Student: The target is a non-specific serine/threonine protein kinase from the BOP clade, possibly just one domain of it.

Target sequence: MAKEIKTSYMSGLPIVGAAPDLSALAALPGLRALSLANNNLTGAFPDVSMLPALKMLYLSRNKLAGGVPPAAFAHMRGLRKLFLSDNAFTGPIPSSITSPRLLVLQLSKNRFDGALPDFVQPNLHLVDFSDNNLSGPIPAGLRRFDAKAFQAV

Starting minibinder: EPPPPIDQLFIFLAFFAADFASAVGREWEEFERALEEFLENPRPSPETRRKVRRAARRLLRRIRRELARRR

The predicted pose of the binder on its target:
Amino acid sequence: MAKEIKTSYMSGLPIVGAAPDLSALAALPGLRALSLANNNLTGAFPDVSMLPALKMLYLSRNKLAGGVPPAAFAHMRGLRKLFLSDNAFTGPIPSSITSPRLLVLQLSKNRFDGALPDFVQPNLHLVDFSDNNLSGPIPAGLRRFDAKAFQAV
Amino acid sequence: EPPPPIDQLFIFLAFFAADFASAVGREWEEFERALEEFLENPRPSPETRRKVRRAARRLLRRIRRELARRR
């Protein structure tokens, strides 16, 4: 009952099943936080390029798969929190996660591969890259974080 | 660690608040202030999360009243 009531708040969005088409949200130019977490969403990383004002994107605990586009975050200069954990994402972690305001980056429990980018954001406080398929050394800028963030990386 | 259920309220409020910002000014300003505190803190306290939730629920009630008035 309570979960269904919360889900009904989103009745104007196709947020169940396949990853939704977010183009309807483009009419909301001030949209700063988007969460579709824990909805059994499938399919590819959704196109968020029309939402440049986002400070938080939370897609964790779904069944999203495939690669995350290399330029997916290129326009999100105010992004503070990114949560993609507990999905089936593959391929490299995008180097476009460059917002100078980034505080939280949680990408655990996926199938990301390749090298871990050196996230040098001065205020980055909380990271989690654990349980992936990454290779190579932990970059210098990330060595200050707790070892648990790199477990089974 | 998964964020609290409050994150689903952000989608709902952002979706409606853009249409009603002028009509719900005080409730919107209160929500904006609480949301900014939450977004600026990498590990928001339970009290910060409660502030956002309370402000969001007040804003939701105000938006629903405005929708009823407009039919």
């Amino acid at each position: 009952m309570a979960k269904e009531i919360k889900t009904s708040y989103m009745s104007g969005l196709p947020i169940v099943g396949a990853a939704p088409d977010l183009s309807a949200l483009a009419a909301l130019p001030g949209l700063r936080a988007l969460s579709l977490a824990n909805n059994n969403l499938t399919g590819a990383f959704p196109d968020v390029s029309m939402l440049p004002a986002l400070k938080m994107l939370y897609l964790s605990r779904n069944k999203l798969a495939g690669g995350v586009p290399p330029a997916a975050f290129a326009h999100m200069r105010g992004l503070r929190k990114l949560f993609l954990s507990d999905n089936a994402f593959t391929g490299p972690i995008p180097s476009s996660i460059t917002s100078p305001r980034l505080l939280v980056l949680q990408l655990s429990k996926n199938r990301f591969d390749g090298a871990l980018p050196d996230f040098v954001q001065p205020n980055l406080h909380l990271v989690d890259f654990s349980d992936n398929n990454l290779s190579g050394p932990i970059p210098a800028g990330l060595r200050r974080f707790d070892a648990k963030a790199f477990q089974a990386v | 660690e998964p964020p609290p259920p409050i994150d689903q309220l952000f989608i709902f409020l952002a979706f409606f608040a853009a249409d009603f910002a002028s009509a719900v000014g005080r409730e919107w300003e209160e929500f904006e202030r609480a949301l900014e505190e939450f977004l600026e803190n990498p590990r928001p306290s339970p009290e910060t999360r409660r502030k956002v939730r309370r402000a969001a629920r007040r804003l939701l009630r105000r938006i629903r009243r405005e929708l009823a008035r407009r039919r």

Tutor: All structures and binding effects here are computational predictions, not experimental measurements.

Student: What does A14P do in the first round?

Tutor: It is predicted to be neutral. Proline tends to disrupt helices, and this one sits in the binder's first helix, but neither version finds a reliable position on the target. We keep the starting design.

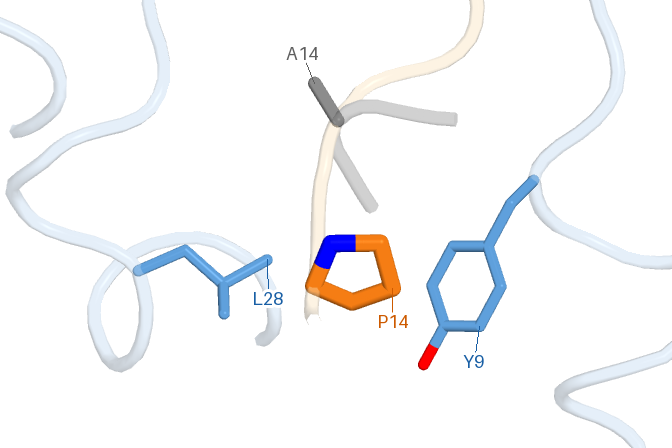
A14P near target Tyr9 and Leu28, with the old binder overlaid on the new pose, the old side chain gray, the new one orange and target residues blue. These views use one predicted model apiece and draw its polar contacts as dashes; the description keeps to bonds found in a majority of the models.

Student: What about Q8D+P42V?

Tutor: The calculation disfavors the pair. It puts a negative charge in the first helix and replaces a rigid loop proline. With no dependable pose before or after, contacts cannot explain the decline.

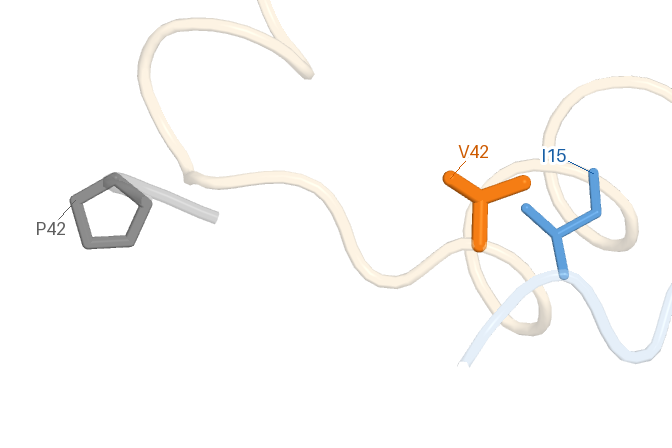
P42V near target Ile15, with the old binder overlaid on the new pose.

Student: And A14P+A18L?

Tutor: The predicted effect is neutral. Adding a larger hydrophobic side chain to the first helix along with the proline leaves the binder's placement unresolved, so neither substitution is kept.

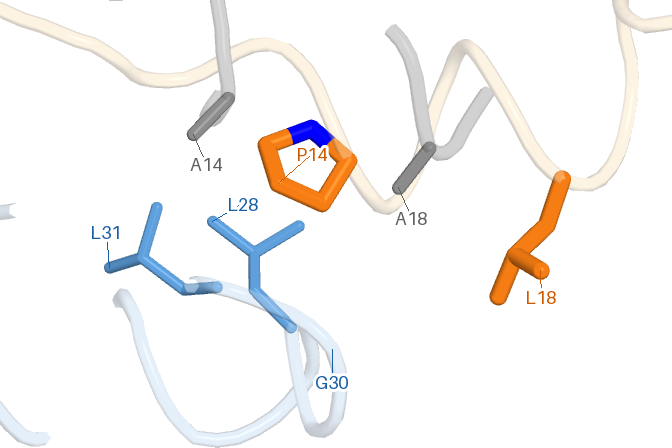
A14P+A18L with target Leu28, Gly30 and Leu31.

Student: How does Q8V+P44R fare?

Tutor: It is predicted to be deleterious. The first helix trades a polar side chain for a branched hydrophobic one, and the loop gains a positive charge. The pose remains too uncertain to say why that hurts.

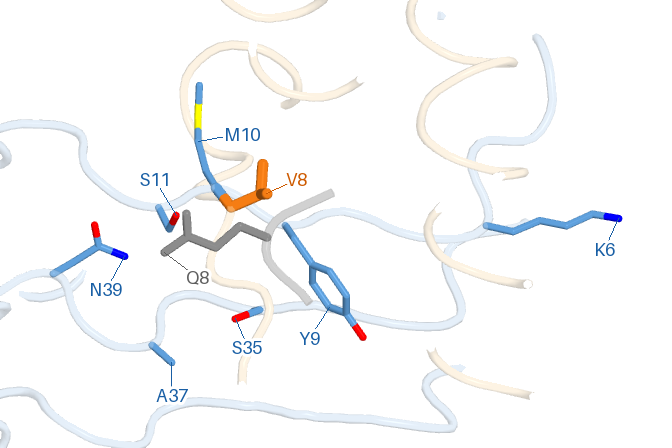
Q8V with target Tyr9, Met10, Ser35, Ala37 and nearby residues.

Student: What happens with P42L+R64L?

Tutor: This is disfavored against the starting design. Leucines replace a loop proline and a charged residue in the binder's second helix, but no convincing arrangement emerges to interpret.

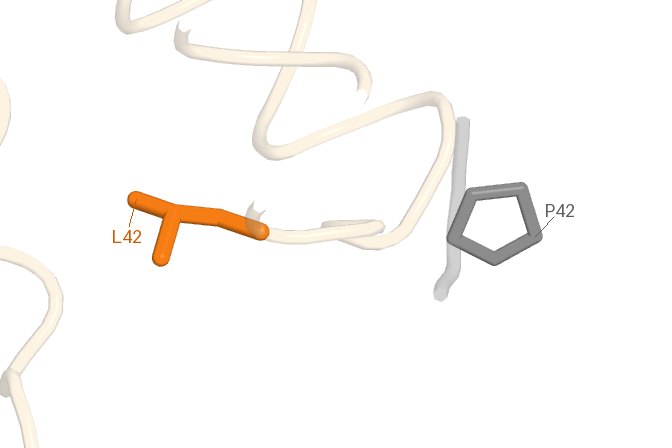
P42L with the old binder overlaid on the new pose and no target residue close enough to draw.

Student: And E32Q+A56G?

Tutor: The predicted effect is strongly positive, and the pair is carried forward as the best design so far. The binder now has a well-defined pose, with Gln32 in its first helix resting against target Gly30. Binder Gly56, in the second helix, makes no consistent target contact. Removing a charge may suit the target's loop, or glycine may alter how the binder's helices sit together. Neither substitution can take the credit alone.

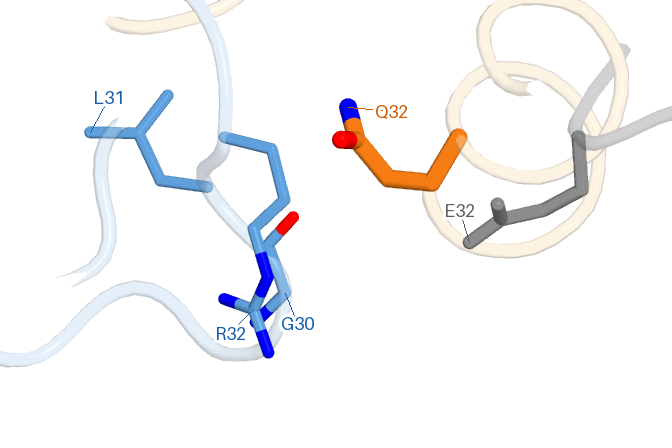
E32Q with target Gly30, Leu31 and Arg32.

Student: Building on that, what does L39A do?

Tutor: The calculation disfavors it. Binder Leu39, late in the first helix, lies against target Ala33, Lys55 and Met56, while alanine reaches only Met56. Elsewhere, binder Glu36 gains a salt bridge to target Arg32, but binder Asp19 loses one to target Lys6, and binder Asp7 leaves target Tyr58. The cost may reflect this wider shift as well as the smaller side chain.

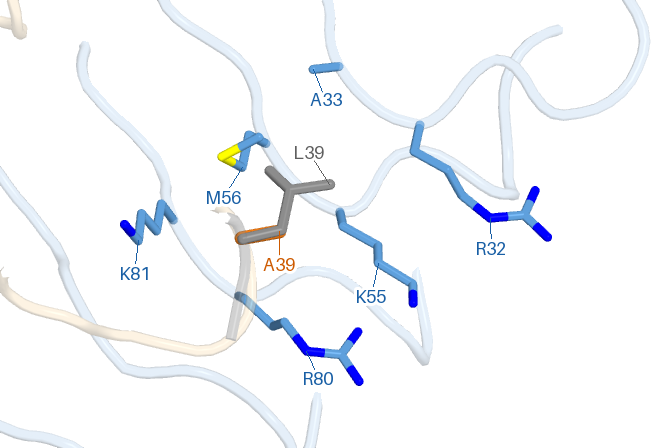
L39A with target Arg32, Ala33, Lys55, Met56, Arg80 and Lys81.

Student: What about P4G+L39E?

Tutor: That is predicted to be severely damaging, and the pose becomes unreliable. Binder Pro4, in a loop, has no lasting target contact to lose. Glutamate at 39 would bring a charge against target Ala33 and Met56, a plausible problem, though glycine's added flexibility could also contribute.

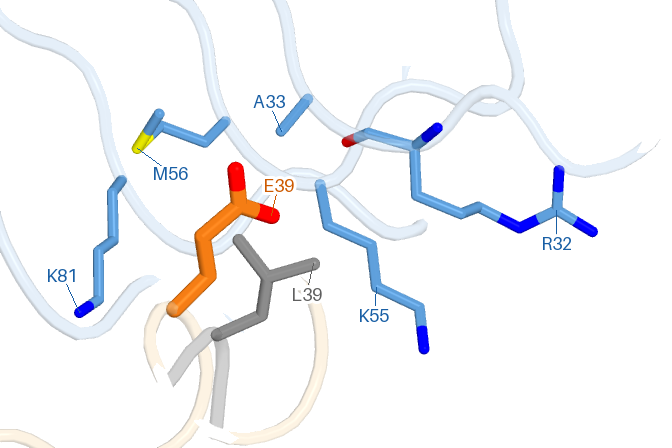
L39E overlaid on the earlier pose, with target Arg32, Ala33, Lys55, Met56 and Lys81.

Student: What does A18L do by itself?

Tutor: It is predicted to be beneficial and joins the best design so far. Binder Ala18 only grazes target Ala24, Leu25 and Leu28. Leucine reaches far enough from the first helix to nestle against Ala24, Ala27 and Leu28, probably covering this hydrophobic patch better. Binder Phe12 also picks up target Ile15. The earlier neutral result with leucine came alongside A14P, in a binder with no settled pose.

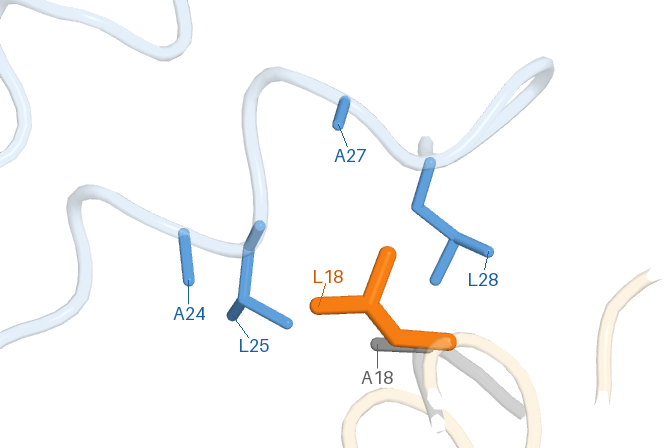
A18L with target Ala24, Leu25, Ala27 and Leu28.

Student: How about F38Y+I63L?

Tutor: The predicted effect is strongly negative. Binder Phe38, in the first helix, has a backbone hydrogen bond with target Lys81, while binder Ile63, in the second, has no regular target partner. The variant loses its defined pose, and this round cannot separate the added hydroxyl from the reshaped aliphatic side chain.

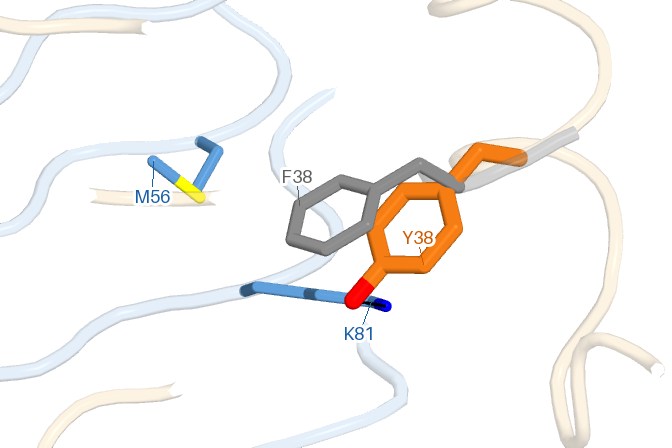
F38Y with target Met56 and Lys81.

Student: What does L39A do now that the binder has Leu18?

Tutor: This time it is predicted to be tolerated, with no real gain, so Leu39 stays. Alanine retains target Lys55 and Met56 but gives up Arg32 and Ala33. Binder Leu9 and Phe10 gain contacts with target Tyr9 and Leu31, respectively, while binder Phe15 loses target Leu22. The value of a large side chain at 39 seems to depend on the rest of the interface.

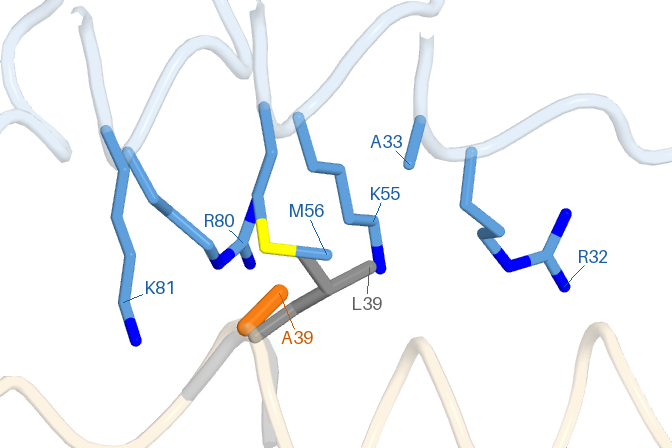
L39A with target Arg32, Ala33, Lys55, Met56, Arg80 and Lys81.

Student: And D7E?

Tutor: The calculation favors it, and it enters the best design so far. Binder Asp7, early in the first helix, only brushes target Ser35, Ala37, Asn38 and Tyr58. Glutamate has the same charge but an extra methylene, and settles against Tyr58, so reach is the likely benefit. Binder Gln32 also gains a hydrogen bond to the backbone of target Arg32, and binder Pro42 meets target Leu126. In exchange, binder Pro4 leaves target Tyr58 and binder Phe12 leaves target Ile15.

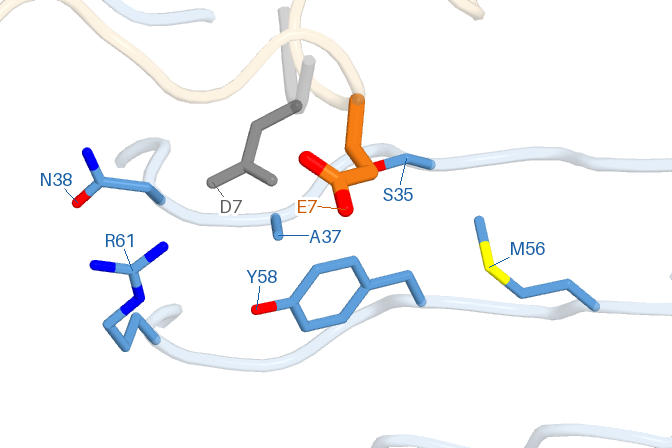
D7E with target Ser35, Ala37, Asn38, Met56, Tyr58 and Arg61.

Student: What comes of F38Y+P42V?

Tutor: The pair is heavily disfavored. Binder Tyr38 keeps the backbone hydrogen bond with target Lys81 but lacks phenylalanine's contact with target Met56. In the binder's loop, Pro42 sits against target Leu103, His125 and Leu126, and valine swaps Leu103 for Val104. Binder Glu40 also loses its salt bridge to target Lys55. Either substitution could be unsettling this end of the interface.

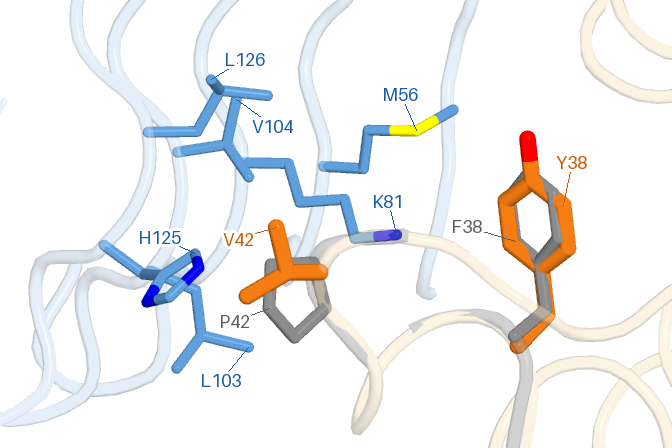
F38Y+P42V with target Met56, Lys81, Leu103, Val104, His125 and Leu126.

Student: What about L35A?

Tutor: It is predicted to be highly deleterious. Binder Leu35 merely skims target Ala33, and alanine makes no stable contact. Elsewhere, binder Phe12 loses target Ser8 and binder Ile11 gains target Ser35. These small changes hardly explain the drop; perhaps leucine supports the binder's own fold from its place in the first helix.

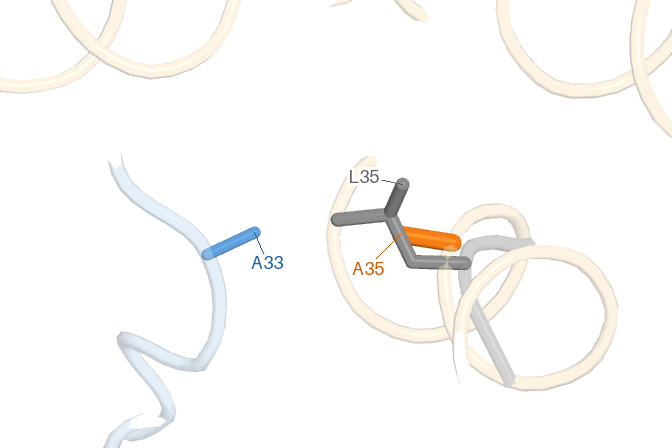
L35A with target Ala33.

Student: And I11G+P42V?

Tutor: The predicted effect is sharply negative, with no trustworthy pose left. Binder Ile11 fits against target Ile5, Leu34 and Leu36. Glycine removes that hydrophobic side chain and tends to weaken helices. That is a plausible cause, but the binder's loop also loses Pro42, so the blame cannot be assigned.

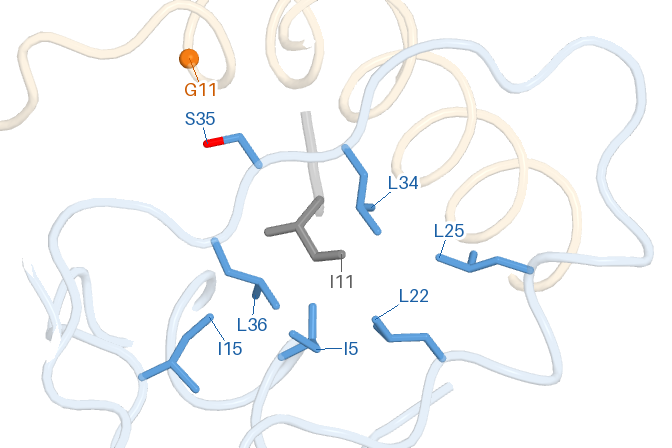
I11G overlaid on the earlier pose, with target Ile5, Leu34, Leu36 and nearby residues.

Student: How does Q8D+P42V fare on this binder?

Tutor: The calculation strongly disfavors it, and again the placement becomes uncertain. Binder Gln8 has only glancing contact with target Ala37, Asn38 and Arg61, whereas binder Pro42 is well seated. Every variant containing Val42 has fallen behind, which suggests proline matters, but each carries a second substitution.

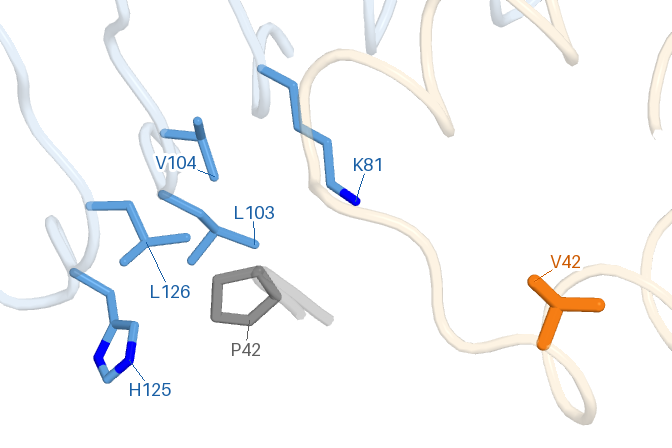
P42V overlaid on the earlier pose, with target Lys81, Leu103, Val104, His125 and Leu126.

Student: What does F12M do?

Tutor: It is predicted to be very damaging. From the first helix, binder Phe12 covers target Ile5, Ser8 and Tyr9, while methionine holds only Tyr9. A flexible chain probably cannot replace the broad ring against this target helix. Binder Pro42 also loses target Leu126, and new contacts from binder Ile11 and Leu18 to target Ser35 and Leu25 do not compensate.

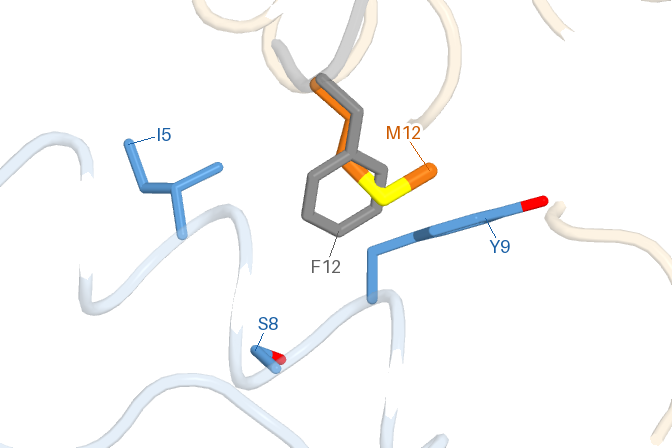
F12M with target Ile5, Ser8 and Tyr9.

Student: And F38Y alone?

Tutor: The predicted effect is large and negative. The backbone hydrogen bond with target Lys81 survives, but the ring loses target Met56, and binder Pro42 loses target Leu126. The added hydroxyl may fit poorly and displace the ring and nearby loop. Tyrosine is enough for a steep decline here, so it could account for both earlier pairs containing it.

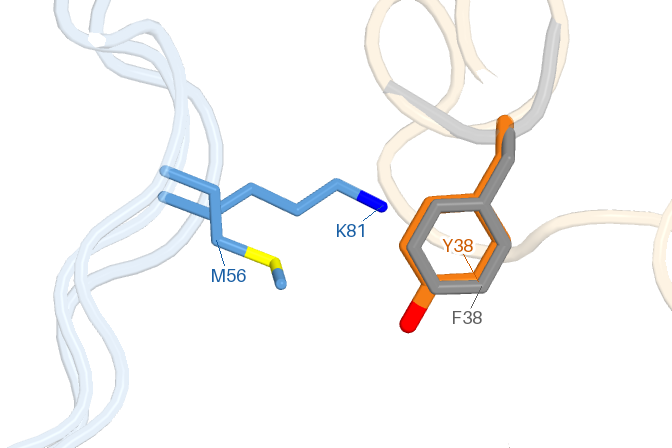
F38Y with target Met56 and Lys81.

Student: Which design comes out best overall?

Tutor: The one carrying D7E+A18L+E32Q+A56G. The calculation strongly favors it over the start and gives it a confident interface.

Final sequence: EPPPPIEQLFIFLAFFALDFASAVGREWEEFQRALEEFLENPRPSPETRRKVRRAGRRLLRRIRRELARRR

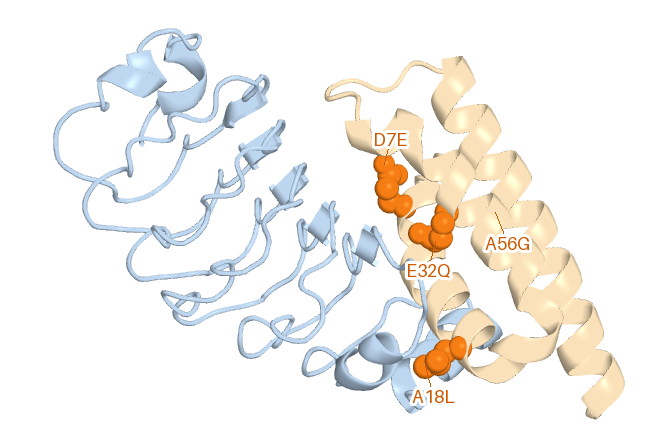
The final complex, with the target pale blue, the binder pale orange and side chains that differ from the start as orange spheres.

Student: So what does this target want from a binder?

Tutor: The predictions favor a helix with a broad hydrophobic face. Binder Ile11, Phe12, Phe15 and Phe16 cover the region around target Met1, Ile5 and Tyr9, with a ring preferred over methionine at 12. Binder Leu18 and Trp28 meet target Leu28, while binder Phe10, Phe38 and Leu39 gather around target Met56. The following loop lays Pro42 against target Leu103, His125 and Leu126, and the second helix reaches target Tyr9 through Leu60 and Arg64.

Among polar residues, they favor the longer glutamate at binder position 7, against target Tyr58, and Gln32, beside target Gly30, as introduced together with Gly56. Binder Glu36 and Glu40 supply acidic partners for the target's basic patch of Arg32, Lys55 and Arg80, although neither is tested by substitution.

The clearest things to avoid in the binder are methionine at 12, alanine at 35 and tyrosine at 38. Glycine at 11, glutamate at 39 and replacing Pro42 look risky, on evidence from pairs only. Alanine at 39 is tolerated at best, so the predictions favor keeping leucine there.